Target, the Arabidopsis Costars family protein At4g33640 (residues unprefixed): MNVDEEIQKLEEEIHRLGSRQTDGSYKVTFGVLFNDDRCANIFEALVGTLRAAKKRKIVAFEGELLLQGVHDKVEITLRPTPPPPQAAAATAASS

Starting antibody Fv (heavy chain H:, light chain L:, each numbered sequentially): VH: QITLKESGPTLVKPTQTLTLTCTFSGFSLTYRLELISWIRQPPGKALEWLASIYGSDSKEYNPSLKSRLTVTKDTSKNQVVLTMTNMDPVDTATYYCARMPLGDFDYWGQGTLVTVSS VL: DIQMTQSPSSLSTSVGDRVTITCRASQDINKSVAWYQQKPGKAPKLLIYDASKLQSGVASRFSGSGSGTDFTFTISSLQPEDVATYFCQQDYKFPITFGQGTKLEIK

Modelled complex:
Amino acid sequence: MNVDEEIQKLEEEIHRLGSRQTDGSYKVTFGVLFNDDRCANIFEALVGTLRAAKKRKIVAFEGELLLQGVHDKVEITLRPTPPPPQAAAATAASS
Amino acid sequence: QITLKESGPTLVKPTQTLTLTCTFSGFSLTYRLELISWIRQPPGKALEWLASIYGSDSKEYNPSLKSRLTVTKDTSKNQVVLTMTNMDPVDTATYYCARMPLGDFDYWGQGTLVTVSS
Amino acid sequence: DIQMTQSPSSLSTSVGDRVTITCRASQDINKSVAWYQQKPGKAPKLLIYDASKLQSGVASRFSGSGSGTDFTFTISSLQPEDVATYFCQQDYKFPITFGQGTKLEIK
């Protein structure tokens, strides 16, 4: 699975496991992602995927390191997905 | 304009497998966080979420029904298909498909009543 | 799982009256509540999302408020066409859950 496909799967797993915020973002802790059985089967190197997604501004989290057991409570924020021109906000935001 | 429509049998017998098709237009499932969901409503009772499918083909199921549910899509036909095994009279309900772009269900199909009886 | 508990289960009132329906979540869900109107034999219609935001094309007499666990849906002046059942729904996290509904009738 290439990096683009891994980041797409990461977005879906944060959406699945996370909680919706008022600004349309989703939040989940690193510990919840790391300990999830589906995530364990999907991601070869979850921390690497998270760092790549952060560099692309798809997710946000504090700090440089995500160490299992140490950083389990670090919040991973999935930013609202930037729309294709017009499509993501189409009917739900048309008010 | 966005539309969804459910189709399939209106009467099934206990133990049979129900297959329902949701045909949609006016949007595409290529956006991976846009979901189509199946929701049911027994007569006079509350709505119950059954399953959702992402544009990427990822899926999520109601945990109480997960062993009986399969959701798939056919992007060439703009269709999402729900399969529910081992139907029982308590599964008698109106079945809806709906779009969920940001967590709420902004467009719904008209629904189809499925009756499960001998 | 997050339970959504509505009250009252039914309500009978007069045209022009203010209607208030409440929904309580079993845990803090921020403002992740939607409200739906459902008329007999019809699909639900989204009225309010994010606790207080009015869906496009929905009359301004409908409103919502609340945060955390307690949410309120209000019709400022009941009209005859507002006879329906009203549901809350949380979209905070999976599994998605709905309130039991409030049946609204005119005296």
């Amino acid at each position: 699975m290439n990096v683009d496909e891994e980041i797409q799967k990461l977005e879906e797993e944060i959406h699945r496991l996370g909680s919706r915020q008022t600004d349309g973002s989703y939040k989940v802790t690193f510990g919840v992602l790391f300990n999830d059985d589906r995530c364990a089967n999907i991601f070869e190197a979850l921390v690497g995927t998270l760092r790549a997604a952060k560099k692309r501004k798809i997710v946000a989290f504090e700090g440089e390191l995500l160490l299992q057991g140490v950083h389990d409570k670090v919040e991973i924020t999935l930013r609202p997905t930037p729309p294709p021109p017009q499509a993501a906000a189409a009917t739900a935001a048309s008010s | 304009q966005i539309t969804l429509k459910e189709s399939g049998p209106t009467l099934v017998k206990p133990t049979q497998t129900l297959t329902l098709t949701c045909t949609f237009s006016g949007f595409s499932l290529t956006y991976r966080l846009e979901l189509i969901s199946w929701i049911r409503q027994p007569p006079g009772k509350a709505l119950e979420w059954l399953a959702s499918i992402y544009g990427s083909d990822s899926k999520e199921y109601n945990p109480s029904l997960k062993s009986r549910l399969t959701v798939t899509k056919d992007t060439s036909k703009n269709q999402v298909v729900l399969t529910m095994t081992n139907m029982d009279p308590v599964d008698t309900a109106t079945y809806y498909c709906a779009r969920m772009p940001l967590g709420d269900f902004d467009y719904w199909g008209q629904g189809t009543l499925v009756t499960v009886s001998s | 799982d997050i339970q959504m508990t509505q009250s009252p289960s039914s309500l009978s009132t007069s045209v022009g009256d203010r209607v208030t329906i409440t929904c309580r979540a079993s845990q803090d869900i921020n403002k992740s509540v939607a409200w739906y109107q459902q008329k007999p034999g019809k699909a639900p219609k989204l009225l309010i999302y994010d606790a207080s935001k009015l869906q496009s094309g929905v009359a301004s007499r409908f409103s919502g408020s609340g945060s955390g666990t307690d949410f309120t849906f209000t019709i400022s002046s009941l009209q005859p066409e507002d006879v329906a059942t009203y549901f809350c729904q949380q979209d905070y996290k999976f599994p998605i859950t709905f309130g039991q509904g409030t049946k609204l009738e005119i005296k």

All structures and outcomes here are computed predictions, not experimental measurements.

## Mutant 1

Problem: Is binding impaired by H:S58K?

Solution: Yes, it is predicted to be impaired. H:S58 hydrogen-bonds to E12, whereas the mutant has no reliable pose. Lysine complements the charge of E12, so its length may be the trouble. The start remains the working design.

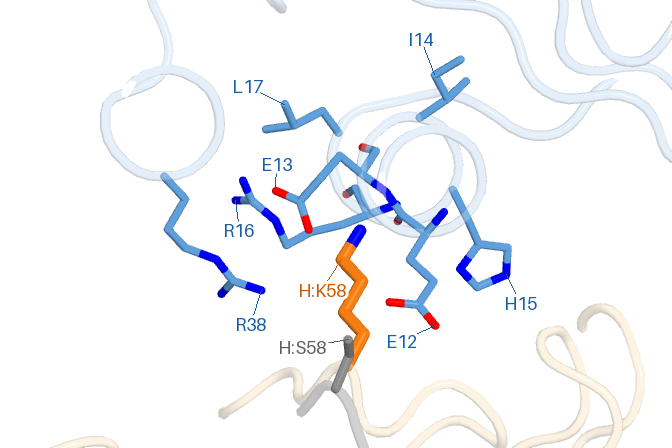
H:S58K overlaid on the earlier pose near E12 and E13, with the old side chain gray, the new orange and target residues blue. Only one of the repeated predictions is pictured each time, with dashes for its possible hydrogen bonds; the discussion ignores those that don't recur across predictions.

## Mutant 2

Problem: What is the binding outcome of H:Y54K + L:Y92F?

Solution: A predicted reduction. H:Y54 rests against E12 and H15 and hydrogen-bonds to H15, while L:Y92 touches S19 and pairs backbones with R20. The new contacts are uncertain. Losing the H:Y54 ring is the harsher chemical change, but neither substitution is isolated.

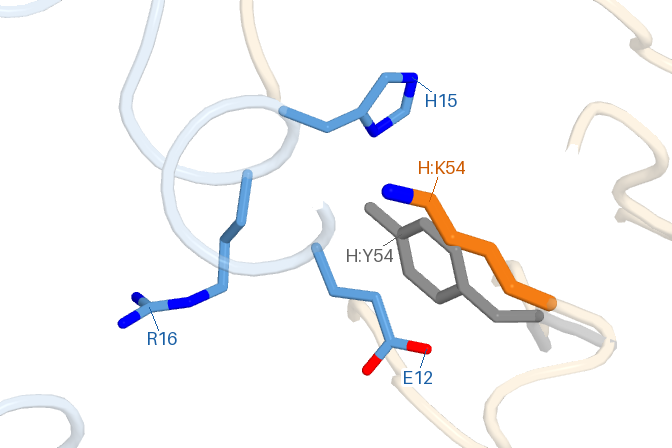
H:Y54K overlaid near E12, H15 and R16.

## Mutant 3

Problem: With H:S56Y + H:E60F, would the binder hold the target more firmly?

Solution: Yes, more firmly, by prediction. H:S56 only hydrogen-bonds to E12; tyrosine lies against Q8 and E12, with backbone hydrogen bonds to K9 and E12. H:S58 also engages E12 more closely. H:F60 still touches R16 but forfeits the R38 salt bridge. Both substitutions enter the working design.

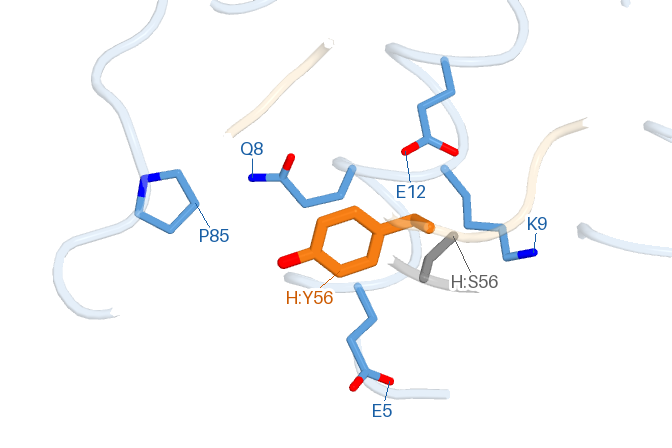
H:S56Y with Q8, K9 and E12.

## Mutant 4

Problem: How does H:K59N fare against the working design?

Solution: It fares far worse in the model, with no dependable pose. H:K59 only grazes R16 and R38, so its contacts do not explain the loss.

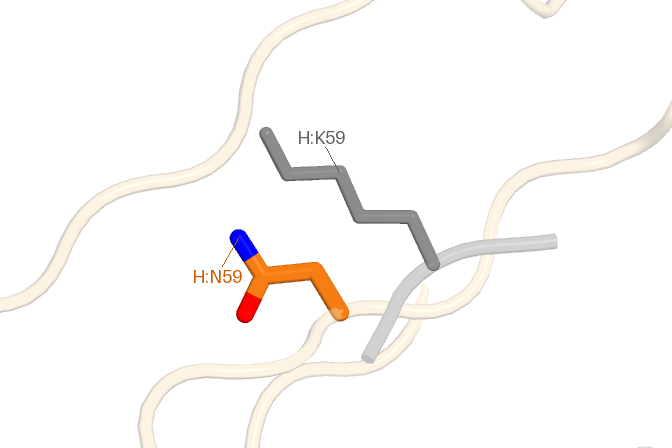
H:K59N, with no target residue close enough to draw.

## Mutant 5

Problem: Is binding impaired by H:K59W?

Solution: Yes, predicted binding is severely impaired, and the placement is unclear. Both a small amide and a large ring fare badly here, suggesting that lysine may support its loop, CDR-H2.

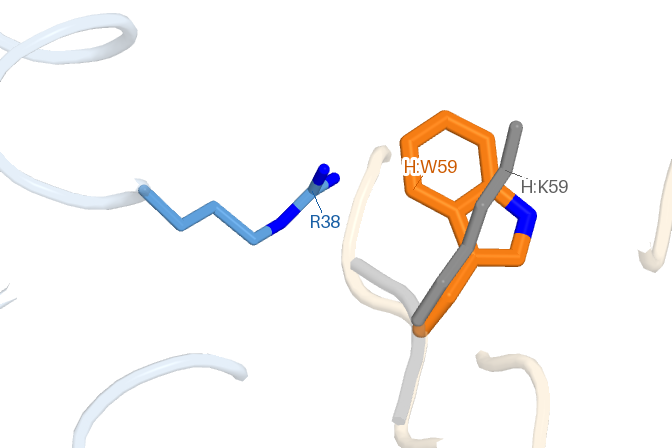
H:K59W overlaid near R38.

## Mutant 6

Problem: What is the binding outcome of H:S58H?

Solution: A large predicted reduction. H:S58 now hydrogen-bonds to E12 and E13, while histidine yields no trustworthy pose. Together with the lysine result, this suggests that the acidic helix face leaves room for only a small hydrogen-bond donor.

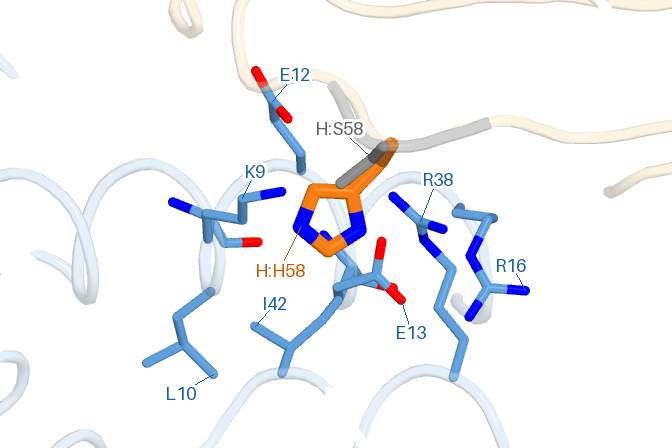
H:S58H overlaid near E12, E13 and R16.

## Mutant 7

Problem: Would H:Y31E + H:Y54E give a firmer hold?

Solution: No, a far weaker one is expected. H:Y31 touches P84, and H:Y54 spans E12, H15 and R16. The mutant cannot be placed reliably. Losing two rings and bringing negative charge toward E12 could both contribute.

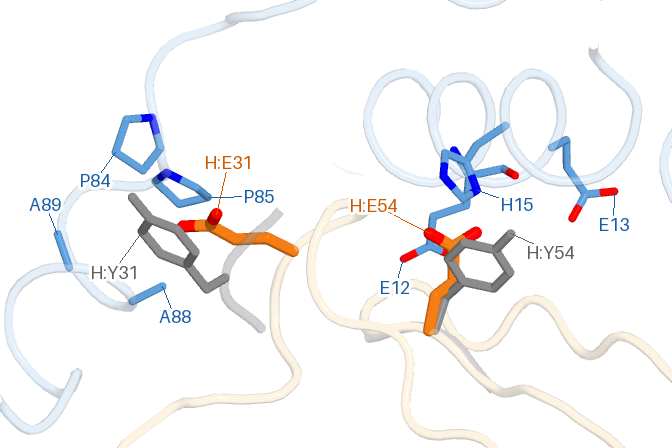
H:Y31E + H:Y54E overlaid near E12, H15 and P84.

## Mutant 8

Problem: Briefly, how does L:Y92E compare with the working design?

Solution: It is predicted to fare far worse, and its contacts are unresolved. L:Y92 lies along S19 and R20. Glutamate could in principle keep the backbone hydrogen bond with R20, so lost ring packing or added charge is the likelier cause.

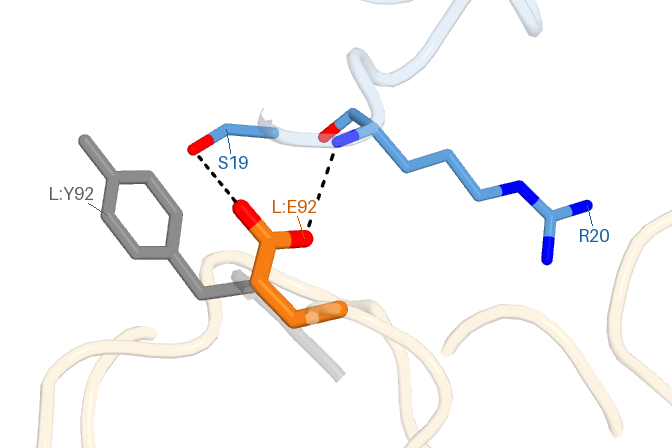
L:Y92E with S19 and R20.

## Mutant 9

Problem: Is binding impaired by H:R32F + L:S32Q?

Solution: Yes, greatly, in a prediction that settles on no pose. H:R32 forms a salt bridge with E11, hydrogen-bonds to the P82 backbone and touches T81, P84 and P85; L:S32 merely brushes R20. Phenylalanine cannot make those polar bonds, though either substitution may contribute.

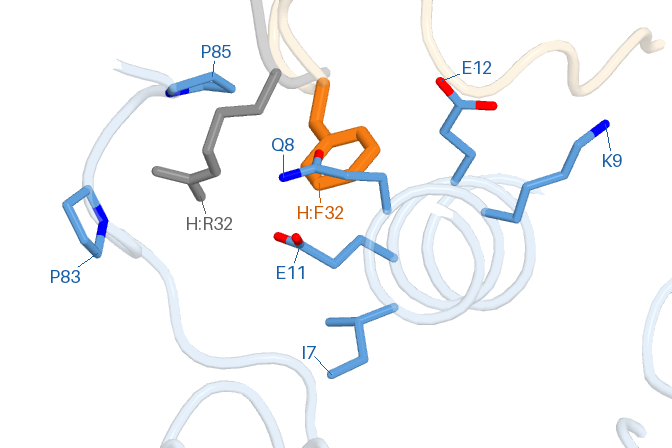
H:R32F overlaid near E11 and P85.

## Mutant 10

Problem: What does H:D57G do to binding?

Solution: It reduces predicted binding. Both residues only skim K9 and E12, so contacts offer no explanation. Glycine may make the loop too flexible.

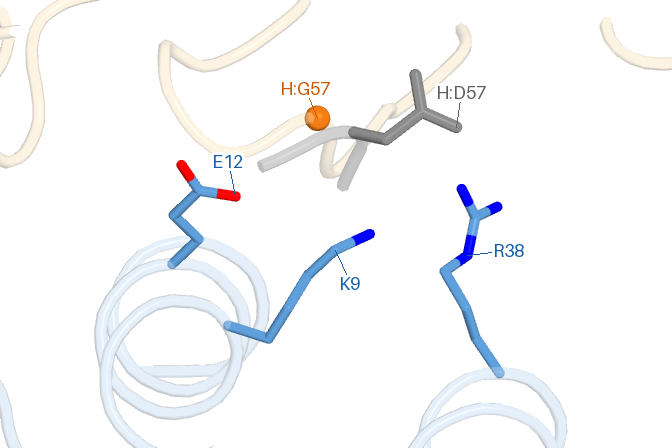
H:D57G with K9, E12 and R38.

## Mutant 11

Problem: With H:T30F + L:F94L, would the binder grip more firmly?

Solution: No, much less firmly, as modelled, and without a clear pose. H:T30 has no consistent contact, while L:F94 leans on R16. Leucine lacks the aromatic face that suits arginine, but added bulk at H:30 could also matter.

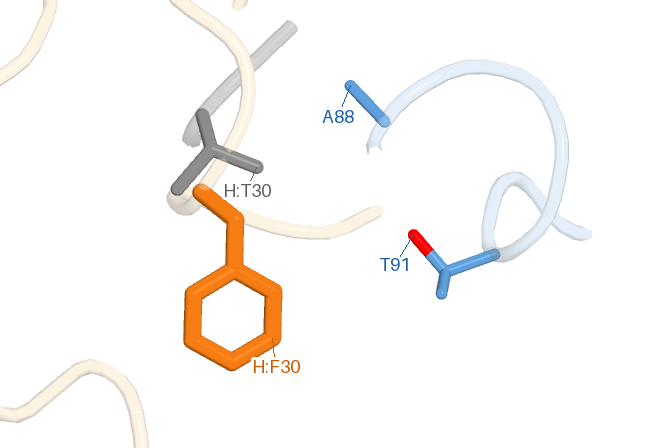
H:T30F overlaid near A88 and T91.

## Mutant 12

Problem: How does H:Y54N fare beside the working design?

Solution: It fares far worse by computation, with uncertain geometry. Asparagine can hydrogen-bond, but probably cannot cover E12, H15 and R16 or reach H15 as tyrosine does. Here the importance of H:Y54 is isolated.

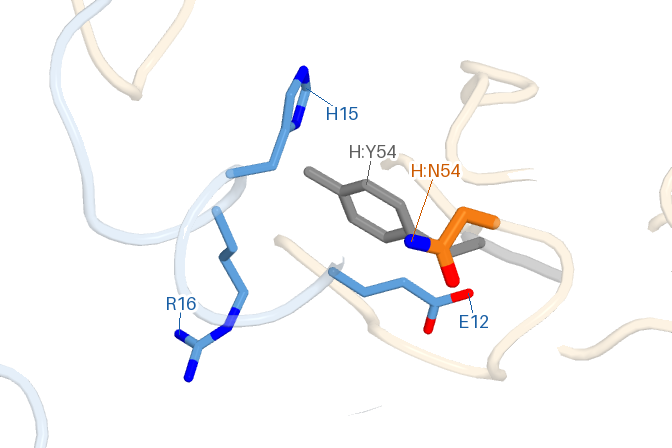
H:Y54N overlaid near E12, H15 and R16.

## Mutant 13

Problem: Is binding impaired by H:L33D + L:D50W?

Solution: Yes, predicted binding falls sharply, and no convincing pose emerges. H:L33 nestles against E11, E12 and H15, where aspartate would probably be repelled. Tryptophan cannot keep the salt bridge from L:D50 to R20. The two effects cannot be separated.

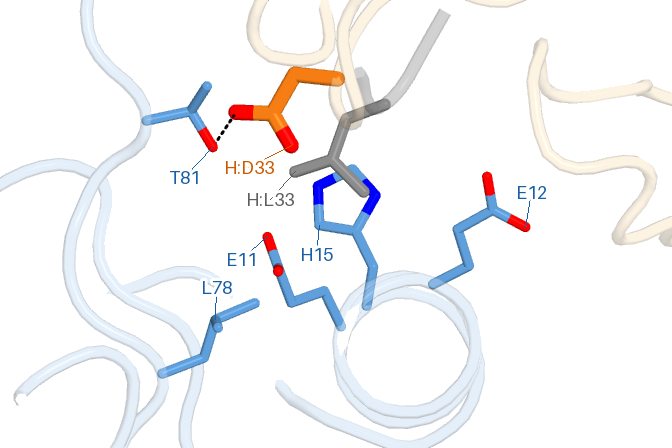
H:L33D with E11, E12 and H15.

## Mutant 14

Problem: What is the binding outcome of H:F60E?

Solution: A predicted improvement, which is carried forward. Glutamate keeps the R16 contact and restores the R38 salt bridge, apparently suiting this basic patch better than a ring. The working design now differs from the start only by H:S56Y, which therefore accounts for the gain in mutant 3.

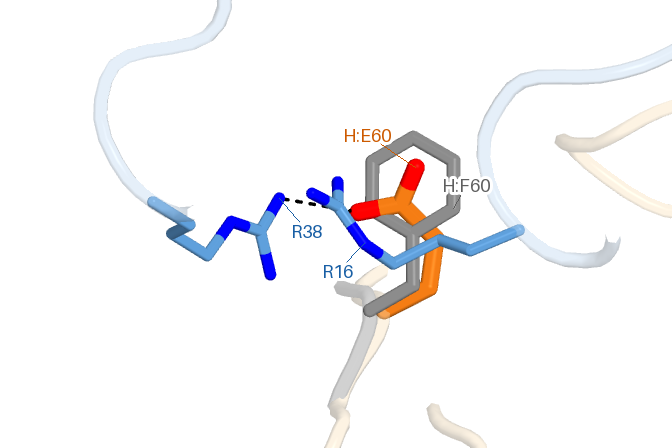
H:F60E with R16 and R38.

## Mutant 15

Problem: Would H:E60R tighten the hold on the target?

Solution: No, the computed hold is far weaker. The new pose is undetermined, but arginine cannot replace glutamate in the R38 salt bridge and probably repels both R16 and R38.

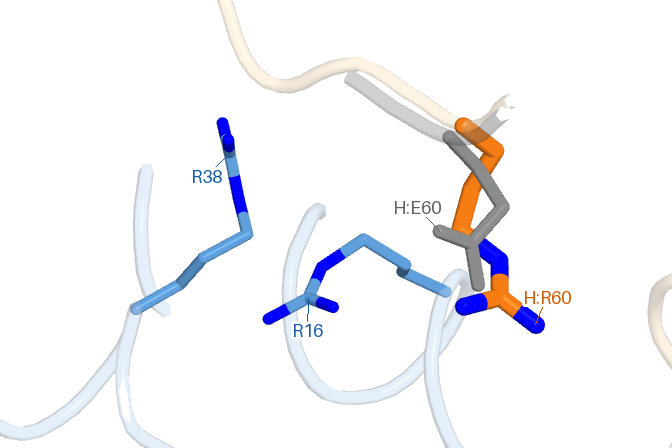
H:E60R with R16 and R38.

## Mutant 16

Problem: How does H:P101L compare with the working design?

Solution: It is expected to fare far worse, and cannot be positioned with confidence. H:P101 has no lasting target contact to explain this; proline's rigidity may shape CDR-H3.

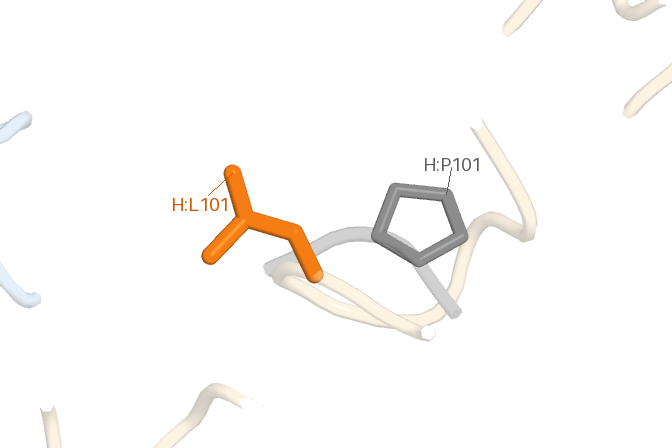
H:P101L overlaid on the earlier pose, with no target residue within drawing range.

## Mutant 17

Problem: Is binding impaired by H:D104R?

Solution: Not at all; predicted binding is enhanced, and the substitution joins the working design. H:D104 has no stable contact, and the new arginine sits near the like-charged R20, which hardly explains a gain. H:L35 now meets H15, so the benefit may be indirect.

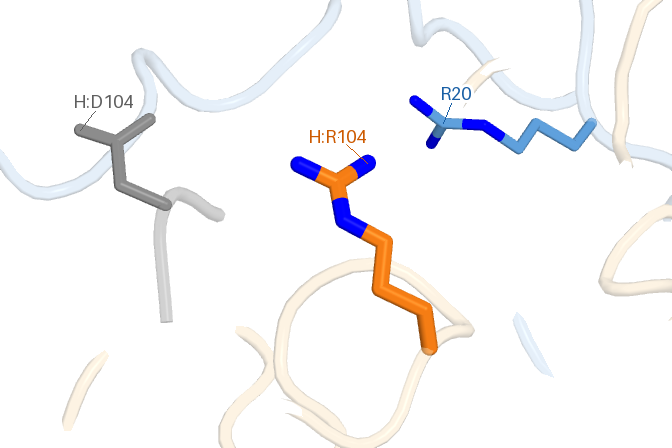
H:D104R near R20, with the old binder overlaid on the new pose.

## Mutant 18

Problem: What is the binding outcome of H:E60F alone?

Solution: A predicted reduction, so H:E60 stays. Phenylalanine touches R16 but loses the salt bridges to R16 and R38, the likely cost. The contact of H:L35 with H15 and the hydrogen bond from H:Y54 to the R16 backbone also vanish. H:Y31 reaches P85 and H:K66 no longer sits near the like-charged R38, but these changes do not compensate.

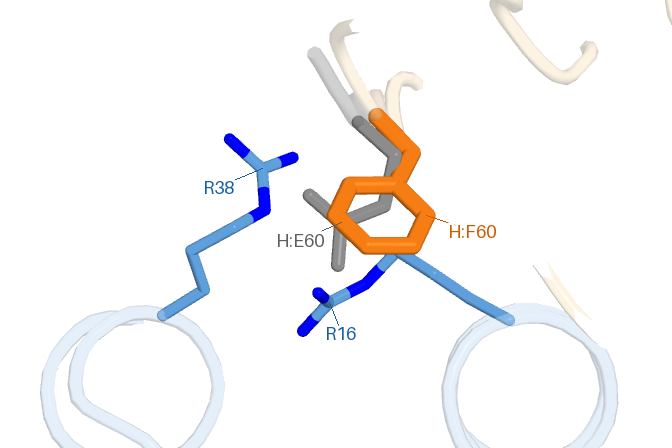
H:E60F with R16 and R38.

## What the predictions favor

The best design carries H:S56Y + H:D104R and ranks far above the start, with a confidently predicted interface.

Its sequence: VH: QITLKESGPTLVKPTQTLTLTCTFSGFSLTYRLELISWIRQPPGKALEWLASIYGYDSKEYNPSLKSRLTVTKDTSKNQVVLTMTNMDPVDTATYYCARMPLGRFDYWGQGTLVTVSS VL: DIQMTQSPSSLSTSVGDRVTITCRASQDINKSVAWYQQKPGKAPKLLIYDASKLQSGVASRFSGSGSGTDFTFTISSLQPEDVATYFCQQDYKFPITFGQGTKLEIK

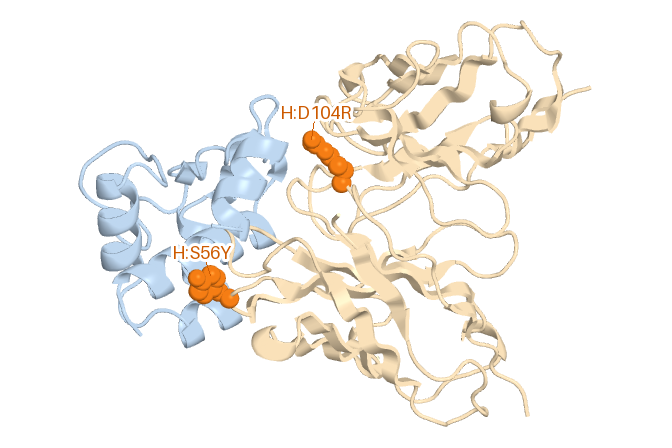
The final complex, with the target pale blue, the binder pale orange and side chains that differ from the start as orange spheres.

Along the target helix from Q8 to R16, the predictions favor tyrosines at H:54 and H:56 for packing and hydrogen bonding, and a small serine at H:58 beside E12 and E13. At H:60, facing R16 and R38, glutamate is preferred to phenylalanine and strongly to arginine. Against S19 and R20, L:92 favors tyrosine over glutamate.

The modelled interface also pairs H:R32 with E11 and L:D50 with R20, and sets nonpolar H:L33 on the helix and aromatic L:F94 on R16. These preferences are less certain, since each position changes only alongside another.

The predictions argue against bulk at H:58, acids facing E11 and E12, and removal of the contacting rings at H:54 and L:92. They also favor keeping H:D57, H:K59 and H:P101 and placing arginine at H:104, so a residue with little direct contact cannot be assumed unimportant.